# A nanobody against the helical face of PerR

This site on PerR, a peroxide-responsive repressor from Eubacteriales, poses a problem of mixed chemistry. Aromatic and aliphatic side chains lie among acids, arginines and asparagines, so a binder has to cover greasy surface without stranding the polar groups beside it.

Target sequence: MKYSRQRRLILDIVKSNPVHPTAEWVYQQAREEMPSIGIATVYRNLNALSNIGEIERISSADGIDRFDGNAAEHYHMQCCKCGKLIDLKAKDTAALEELRKVINTTFDVAGEDITVTTTLLRGVCDKCADTKN

Starting nanobody: QVQLVESGGGLVQSGDSLRLSCTASGRTSSIFGTGWYRQAPGKRRELVADIFPGDLTEYADSVKGRFTISRDNTKDTVYLQMNSLKPEDTAVYYCNAFAWDGDGDYWGKGTQVTVSS

Structure prediction before any mutation:
Amino acid sequence: MKYSRQRRLILDIVKSNPVHPTAEWVYQQAREEMPSIGIATVYRNLNALSNIGEIERISSADGIDRFDGNAAEHYHMQCCKCGKLIDLKAKDTAALEELRKVINTTFDVAGEDITVTTTLLRGVCDKCADTKN
Amino acid sequence: QVQLVESGGGLVQSGDSLRLSCTASGRTSSIFGTGWYRQAPGKRRELVADIFPGDLTEYADSVKGRFTISRDNTKDTVYLQMNSLKPEDTAVYYCNAFAWDGDGDYWGKGTQVTVSS
């Protein structure tokens, strides 16, 4: 489907950034290319892109939504010390499949296949773990 | 679902003030933005003001310095303080809310504001 200029810009900002940006950050970046773009337009496009699966909205423990341009099934960890949201890389595809099987056999769900779109975990990132305990 | 109820409209004279209220009910936790639009007879609906997380606000140029949008999250209510009203501000004012559920915007039924010269 062809996107408007505004929606394409917003998508590119989210997808090209290795950080999981907030809506406010996306808005500030979008204004550099389109100075007249409104806050409502940015939020509306982030919502639309999330609803069709082009990006993923992540509700963090800090109450601030962030957006991930990688909509593929994966896991995030928010550092308990610095607050950074980190993509967790699986060792291989087989490890992820085993995790999915465990999820599907662990919970009392009426036989439906549970799919993981995104999961937020809590832990300590490598940088914070390398500093004093 | 979200329901929006406006109040505070009326007939006033040029130079007067009014405060509009918009109270949300239902699944209000999914709302990420609330705003006011207005529509005068024979004109298209236009943004007046909106407010987003972090108290990010937008105003139409025609109302900057005269109107102020604010919110009280404990009451799920957004206010539009309208000062120095002009006959050109005469319109039906609609509350609008944006929610993450993705089914489009929510709208109130509107409240009439009439400013006589």
């Amino acid at each position: 489907m062809k996107y408007s200029r505004q929606r394409r810009l917003i998508l590119d900002i989210v997808k090209s950034n290795p950080v999981h940006p907030t809506a406010e950050w996306v808005y500030q970046q979008a204004r550099e290319e389109m100075p007249s773009i409104g806050i409502a337009t940015v939020y509306r496009n982030l919502n639309a892109l999330s609803n069709i699966g082009e990006i993923e909205r992540i509700s963090s423990a800090d109450g601030i939504d962030r957006f991930d341009g990688n909509a593929a099934e994966h896991y995030h960890m928010q550092c308990c010390k610095c607050g950074k949201l980190i993509d967790l890389k699986a060792k291989d595809t087989a490890a992820l499949e085993e995790l999915r099987k465990v999820i599907n056999t662990t919970f009392d769900v009426a036989g439906e296949d549970i799919t993981v779109t995104t999961t937020l975990l809590r832990g300590v990132c490598d940088k914070c773990a390398d500093t004093k305990n | 679902q979200v329901q929006l109820v406006e109040s505070g409209g009326g007939l006033v004279q040029s130079g007067d003030s009014l405060r509009l209220s918009c109270t949300a009910s239902g699944r209000t936790s999914s709302i990420f933005g609330t705003g006011w639009y207005r529509q005068a007879p024979g004109k298209r609906r236009e943004l007046v003001a909106d407010i987003f997380p972090g108290d990010l606000t937008e105003y139409a140029d025609s109302v900057k310095g005269r109107f102020t949008i604010s919110r009280d999250n404990t009451k799920d209510t957004v206010y539009l303080q309208m000062n120095s009203l002009k006959p050109e501000d005469t319109a039906v004012y609609y509350c609008n809310a944006f929610a993450w559920d993705g089914d489009g915007d929510y709208w109130g039924k509107g409240t009439q504001v009439t400013v006589s010269s």

Numbering runs sequentially along each chain and follows no antibody scheme. All structures and binding outcomes here are computed, and none has been tested experimentally. Each variant is made from and compared with the parent, the best design so far.

At the start, the binder's CDR2 covers target E24, G38, I39, A40 and Y43. Its CDR1 meets target Y43 and N47, while CDR3 stretches from target A40 and R44 to the strand residues R57, D65 and F67.

## The R44 flank and the CDR2 patch

For F98L+D105G, the predicted verdict is neutral. In CDR3, the smaller L98 still lies against target R44 but no longer reaches A40, and glycine removes the salt bridge from binder D105 to R44. This parent apparently tolerates both losses.

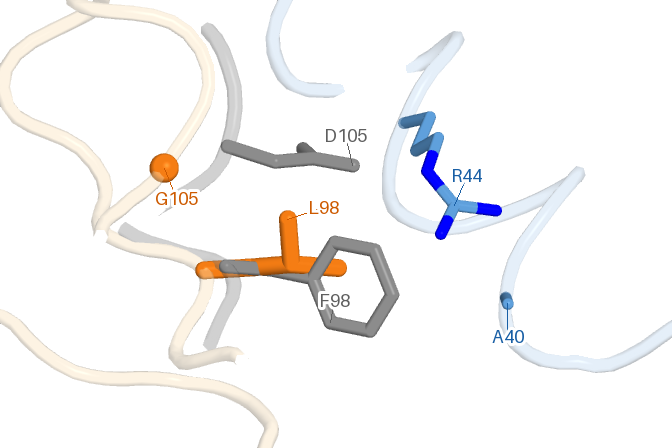
F98L+D105G beside target A40 and R44, with old side chains in gray, new ones in orange and target residues in blue. These views use one predicted model apiece and draw its polar contacts as dashes; the text follows the consensus of the predictions, so the two can differ.

L56Q, in CDR2, is probably a neutral change. Leucine rests against target E24 and I39, whereas glutamine keeps E24, leaves I39 and hydrogen-bonds to Y43. The polar contact may offset the lost hydrophobic one.

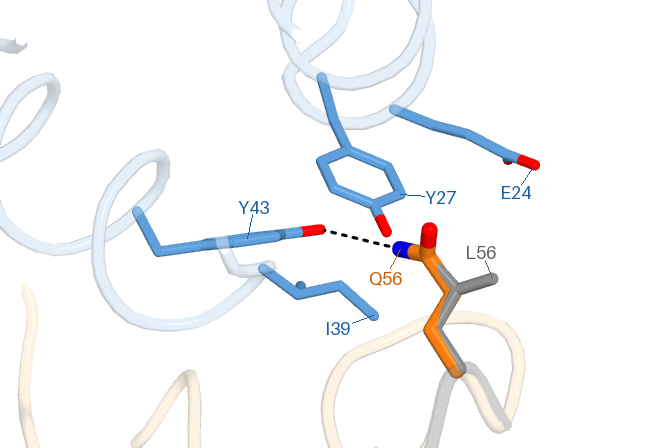
L56Q with target E24, Y27, I39 and Y43.

D50V+E58W is a large predicted loss for binding, and the variant has no reliable placement. Binder D50 only grazes target A40, but E58 sits against G38 and I39 and hydrogen-bonds to the backbone of I39 and A40. Tryptophan cannot accept such bonds, a likely cause, though D50V may contribute.

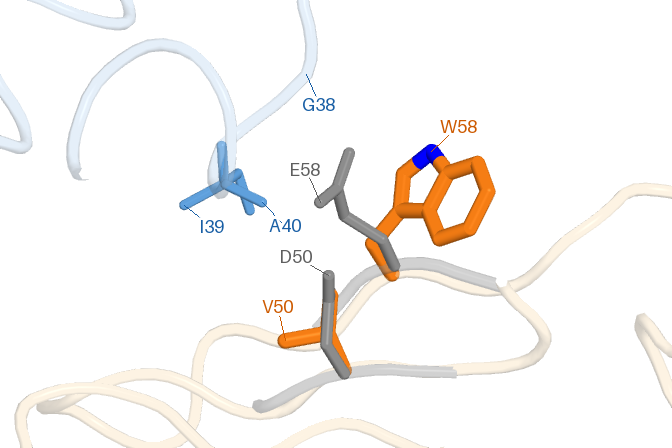
D50V+E58W laid onto the parent's pose, with target G38, I39 and A40.

In this model, F98W leaves the binder about as good as before. The larger ring keeps target R44 and gives up A40. The D105 salt bridge disappears, while the backbone of binder G102 gains a hydrogen bond to target N47, in what looks like an even trade.

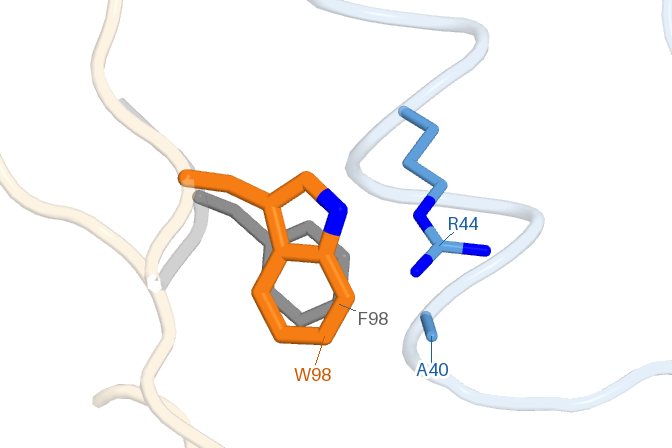
F98W with target A40 and R44.

Under D105W, predicted affinity goes down, and no dependable pose emerges. The salt bridge to target R44 is no longer possible, but glycine also gives it up without an evident penalty. The indole's bulk is therefore a likelier problem than the missing charge.

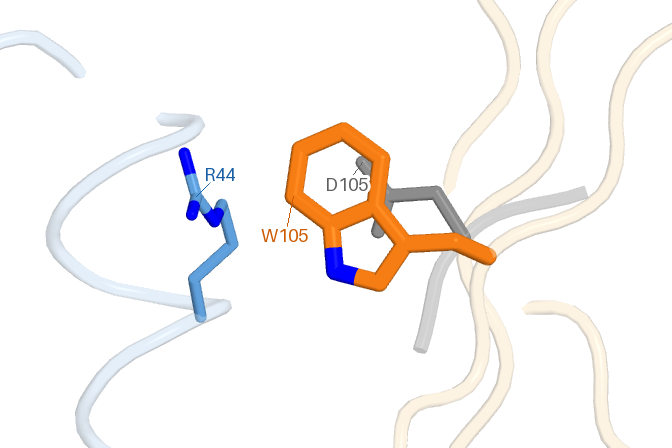
D105W beside target R44.

## The Y43 helix and the neighboring strands

The computed verdict on F98L+W100N is a loss. Binder W100 spans target Y43, N47, R57 and F67 and hydrogen-bonds to D65, whereas asparagine retains only R57. L98 again loses target A40, and a new hydrogen bond from binder N96 to R44 does not compensate. Since F98L is tolerated alongside D105G, suspicion falls on the missing indole.

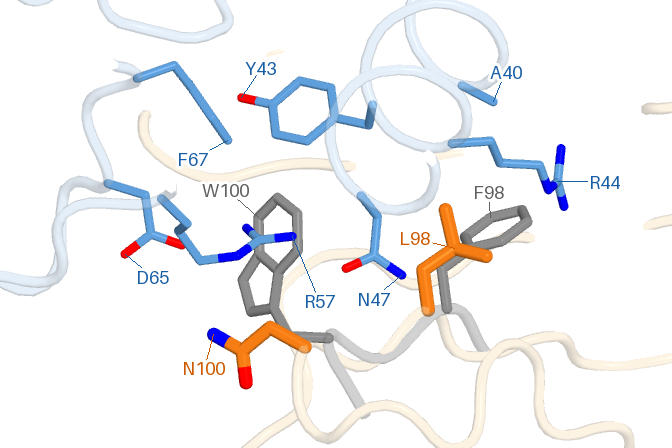
F98L+W100N with target A40, Y43, R44, N47, R57, D65 and F67.

W100Y+D105R probably gives a worse binder, one the model cannot place with confidence. Tyrosine shrinks the ring that links the target's helix and strands, and arginine puts a positive charge where an acid paired with target R44. Either could be responsible.

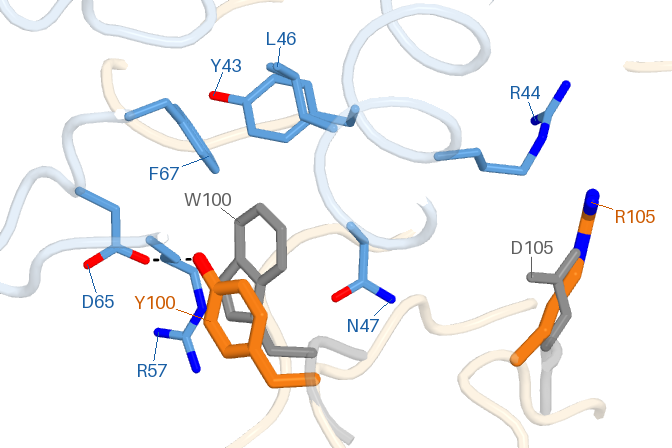
W100Y+D105R with target Y43, R44, L46, N47, R57, D65 and F67.

F52Q is a large loss for predicted binding and leaves the pose uncertain. In CDR2, F52 covers target I39, A40 and Y43. A flexible, polar glutamine is presumably a poor substitute on so hydrophobic a patch.

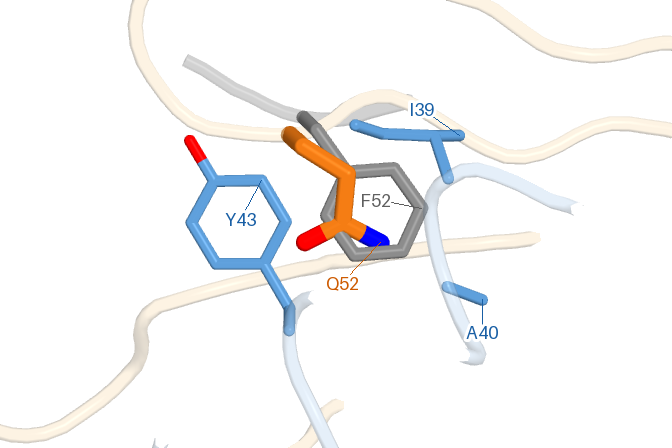
F52Q with target I39, A40 and Y43.

In this model, F32Y+D101G appears to improve binding, and it becomes the parent. Y32 in CDR1 keeps target Y43, with less contact to N47. Binder D101 has no stable partner, but the G101 backbone hydrogen-bonds to target N47 and N51. Binder A99 loses its own bond to N47, and W100 now reaches target L46. Glycine may let CDR3 settle closer, although the two mutations are not separated.

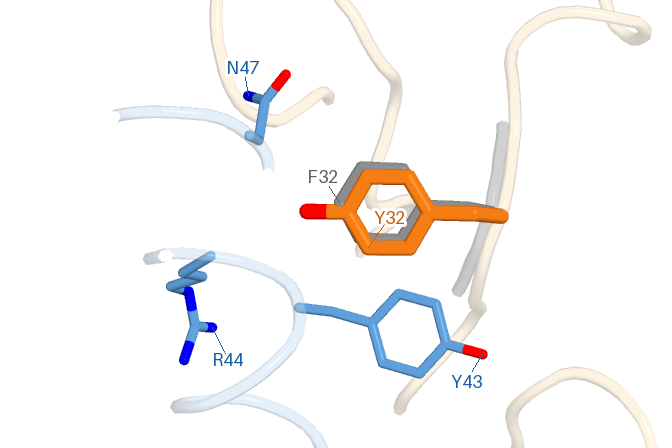
F32Y with target Y43, R44 and N47.

Under Y32H+D105Y, expected affinity holds about steady. Histidine only brushes target Y43 and D65, while Y105 replaces the salt bridge with a hydrogen bond and packing against R44. Binder F98 shifts from R44 to Y43 and N47, and L56 gains target Y27, but binder P53 loses Y43 and Y37 loses its bond to R44. These changes seem to cancel.

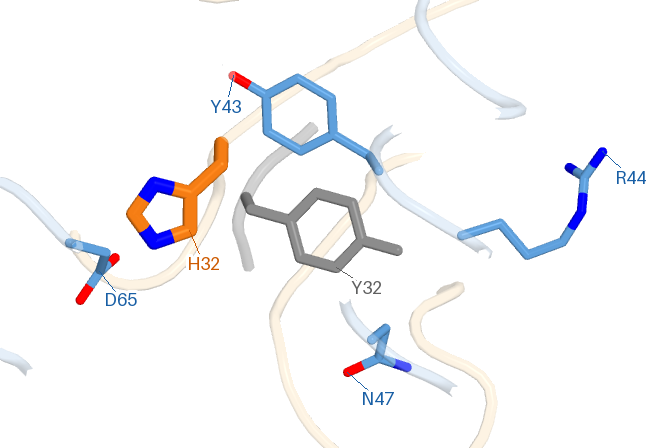
Y32H with target Y43, R44, N47 and D65.

## The E24 helix and the CDR3 tip

For L56Y+G102Y, the predicted verdict is a gain, and both mutations are carried forward. Y56 keeps leucine's contacts with target E24 and I39, adds Y27 and hydrogen-bonds to E24, so a ring with a polar tip seems to suit this mixed surface. Binder G102 only skims target N51, whereas the Y102 backbone bonds to N47. The D105 salt bridge drops out of this pose. Neither tyrosine can be credited alone.

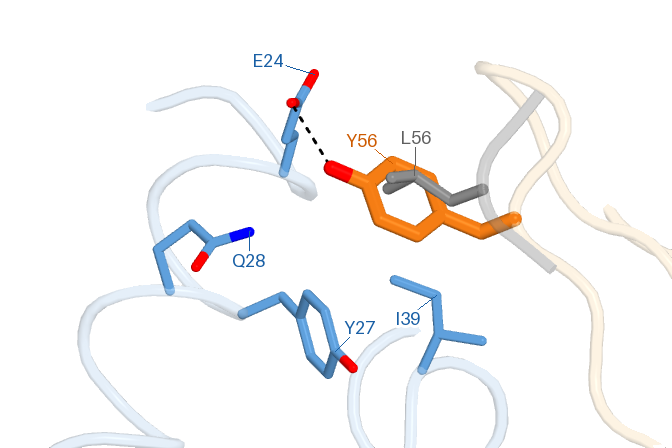
L56Y with target E24, Y27, Q28 and I39.

W100Y+Y102E probably makes a much worse binder. Y100 touches target N47, R57 and D65 but loses Y43, L46, F67 and the hydrogen bond to D65. E102 preserves the backbone bond to N47. The contacts point to the smaller ring at binder position 100, though the added charge may also matter.

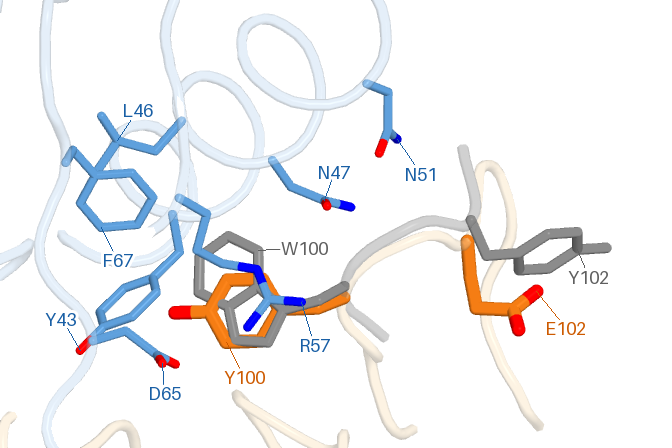
W100Y+Y102E with target Y43, L46, N47, N51, R57, D65 and F67.

## Between Y43 and D65

Y32R is a predicted gain for binding and becomes the parent. Tyrosine lies against target Y43 and N47 in the preceding design. Arginine keeps Y43 and forms a salt bridge with D65, suggesting that a long chain with a positive tip serves both. Binder E58 also gains a bond to the target's A40 backbone, N96 bonds to R44, and F98 reaches Y43.

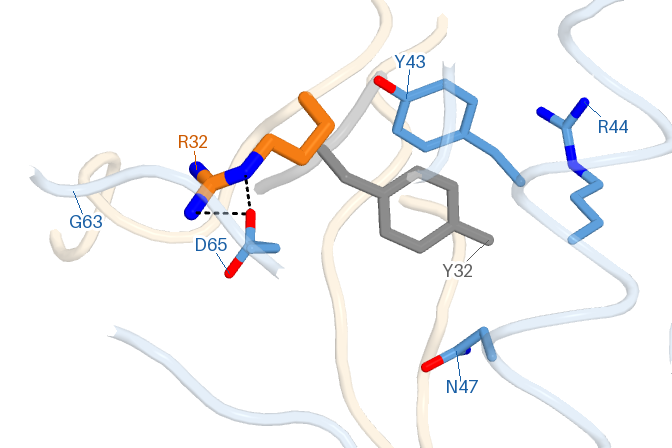
Y32R with target Y43, R44, N47, G63 and D65.

In this model, R32N+A99S leaves the binder far worse at binding. Asparagine still touches target Y43 but cannot form the D65 salt bridge. Binder A99 has little contact with target N47; the S99 and Y102 backbones now bond to it, and binder Y37 bonds to R44. However, Y56 loses target Y27 and a hydrogen bond it has formed with Q28, and E58 loses its A40 bond. The damage seems to extend into CDR2.

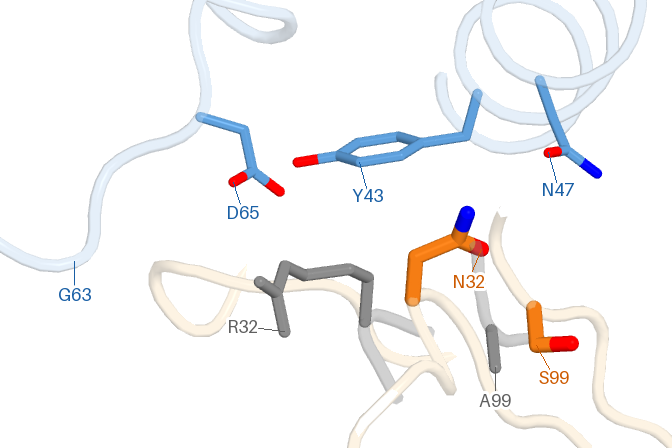
R32N+A99S with target Y43, N47, G63 and D65.

## Along I39, Y43 and R44

Under P53A+D105N, computed affinity falls. In CDR2, proline rests on target Y43, while alanine only grazes Y43 and E24. The D105 salt bridge to target R44, present again in this parent, becomes a hydrogen bond. Binder Y37 also bonds to R44, but Y56 loses target Q28 and I39. A looser CDR2 is one plausible explanation.

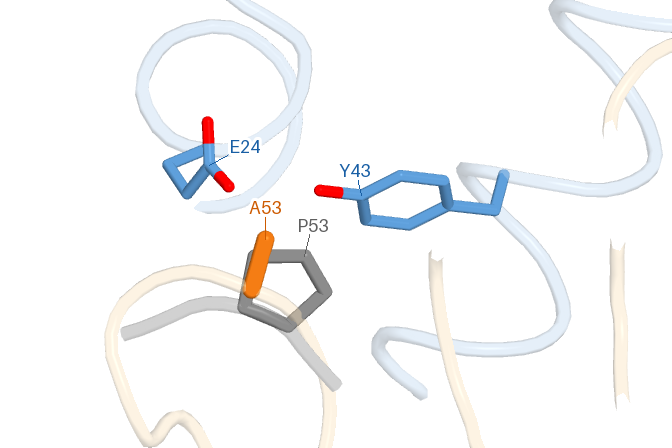
P53A with target E24 and Y43.

The modelled verdict on F98L alone is a loss. In this parent, F98 contacts target Y43, R44 and N47, while leucine reaches only A40 and R44. Binder Y56 loses target Y27, although Y37 gains a bond to R44. Leucine's earlier tolerance may reflect a parent in which the ring had not yet engaged Y43 and N47.

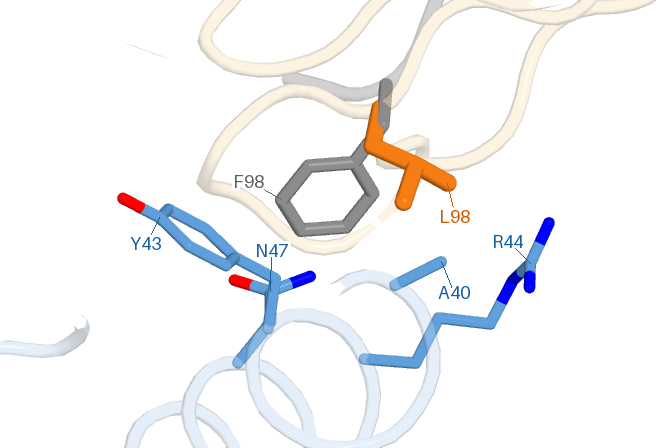
F98L with target A40, Y43, R44 and N47.

R32H+E58Q probably yields a far worse binder, with no trustworthy pose. Histidine is shorter than arginine and mostly neutral, so it is ill-suited to bridge to target D65. Glutamine removes the carboxylate that engages the target's I39 and A40 backbone. Their separate costs are unknown.

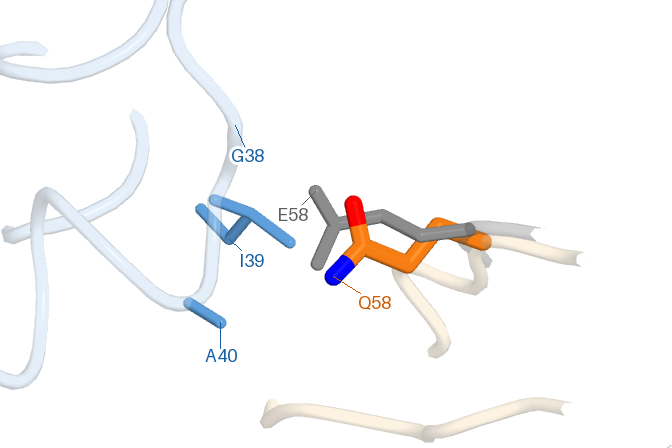
E58Q with target G38, I39 and A40.

F52R is a large predicted loss for binding. Arginine leaves target A40 and Y43, pairs with E24 and lies against Y27 and I39, and the pose shifts. Binder E58 gains a bond to target Y27, but R32 and P53 lose Y43, and Y56 loses Y27. The new salt bridge apparently cannot replace the hydrophobic cover.

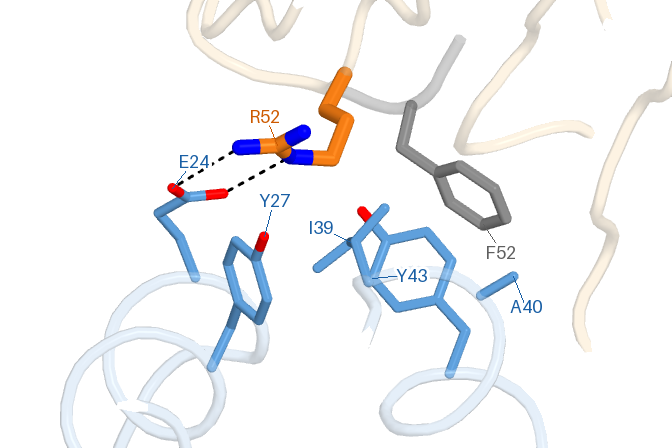
F52R with target E24, Y27, I39, A40 and Y43.

## What the site asks of a binder

The best design carries F32R+L56Y+D101G+G102Y. It is predicted to bind far better than the start, with a confidently modelled interface.

Final nanobody: QVQLVESGGGLVQSGDSLRLSCTASGRTSSIRGTGWYRQAPGKRRELVADIFPGDYTEYADSVKGRFTISRDNTKDTVYLQMNSLKPEDTAVYYCNAFAWGYDGDYWGKGTQVTVSS

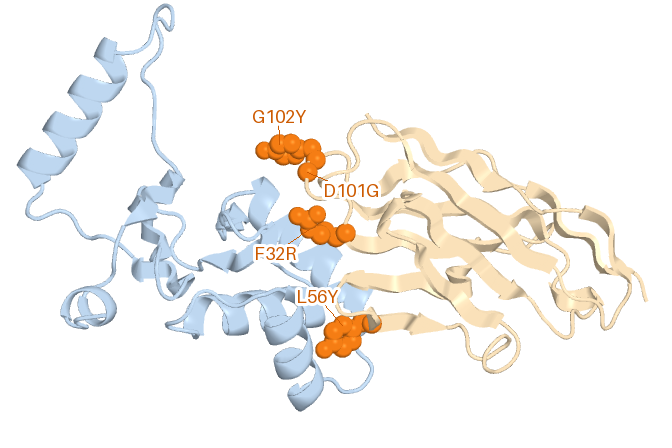
The final complex, with the target in pale blue, the binder in pale orange and side chains that differ from the start as orange spheres.

The predictions favor hydrophobic cover around target Y43, supplied by binder F52, P53, F98 and W100. The clearest case is phenylalanine at 52, where both polar replacements fare badly. Tryptophan at 100 links the target's helix and strands, and every variant that shrinks it does worse, though each carries a second mutation.

Around that core, the predictions favor arginine at binder position 32 for target D65, and glutamate at 58 for the backbone of I39 and A40. They also favor tyrosine at 56 against target E24, Y27, Q28 and I39, and G101 with Y102 against N47 and N51. Support for these positions, apart from 32, comes from paired mutations.

The salt bridge from binder D105 to target R44 looks more negotiable, although tryptophan there is disfavored. Above all, the models argue against giving up aromatic cover on the target's Y43 helix in exchange for an extra polar contact.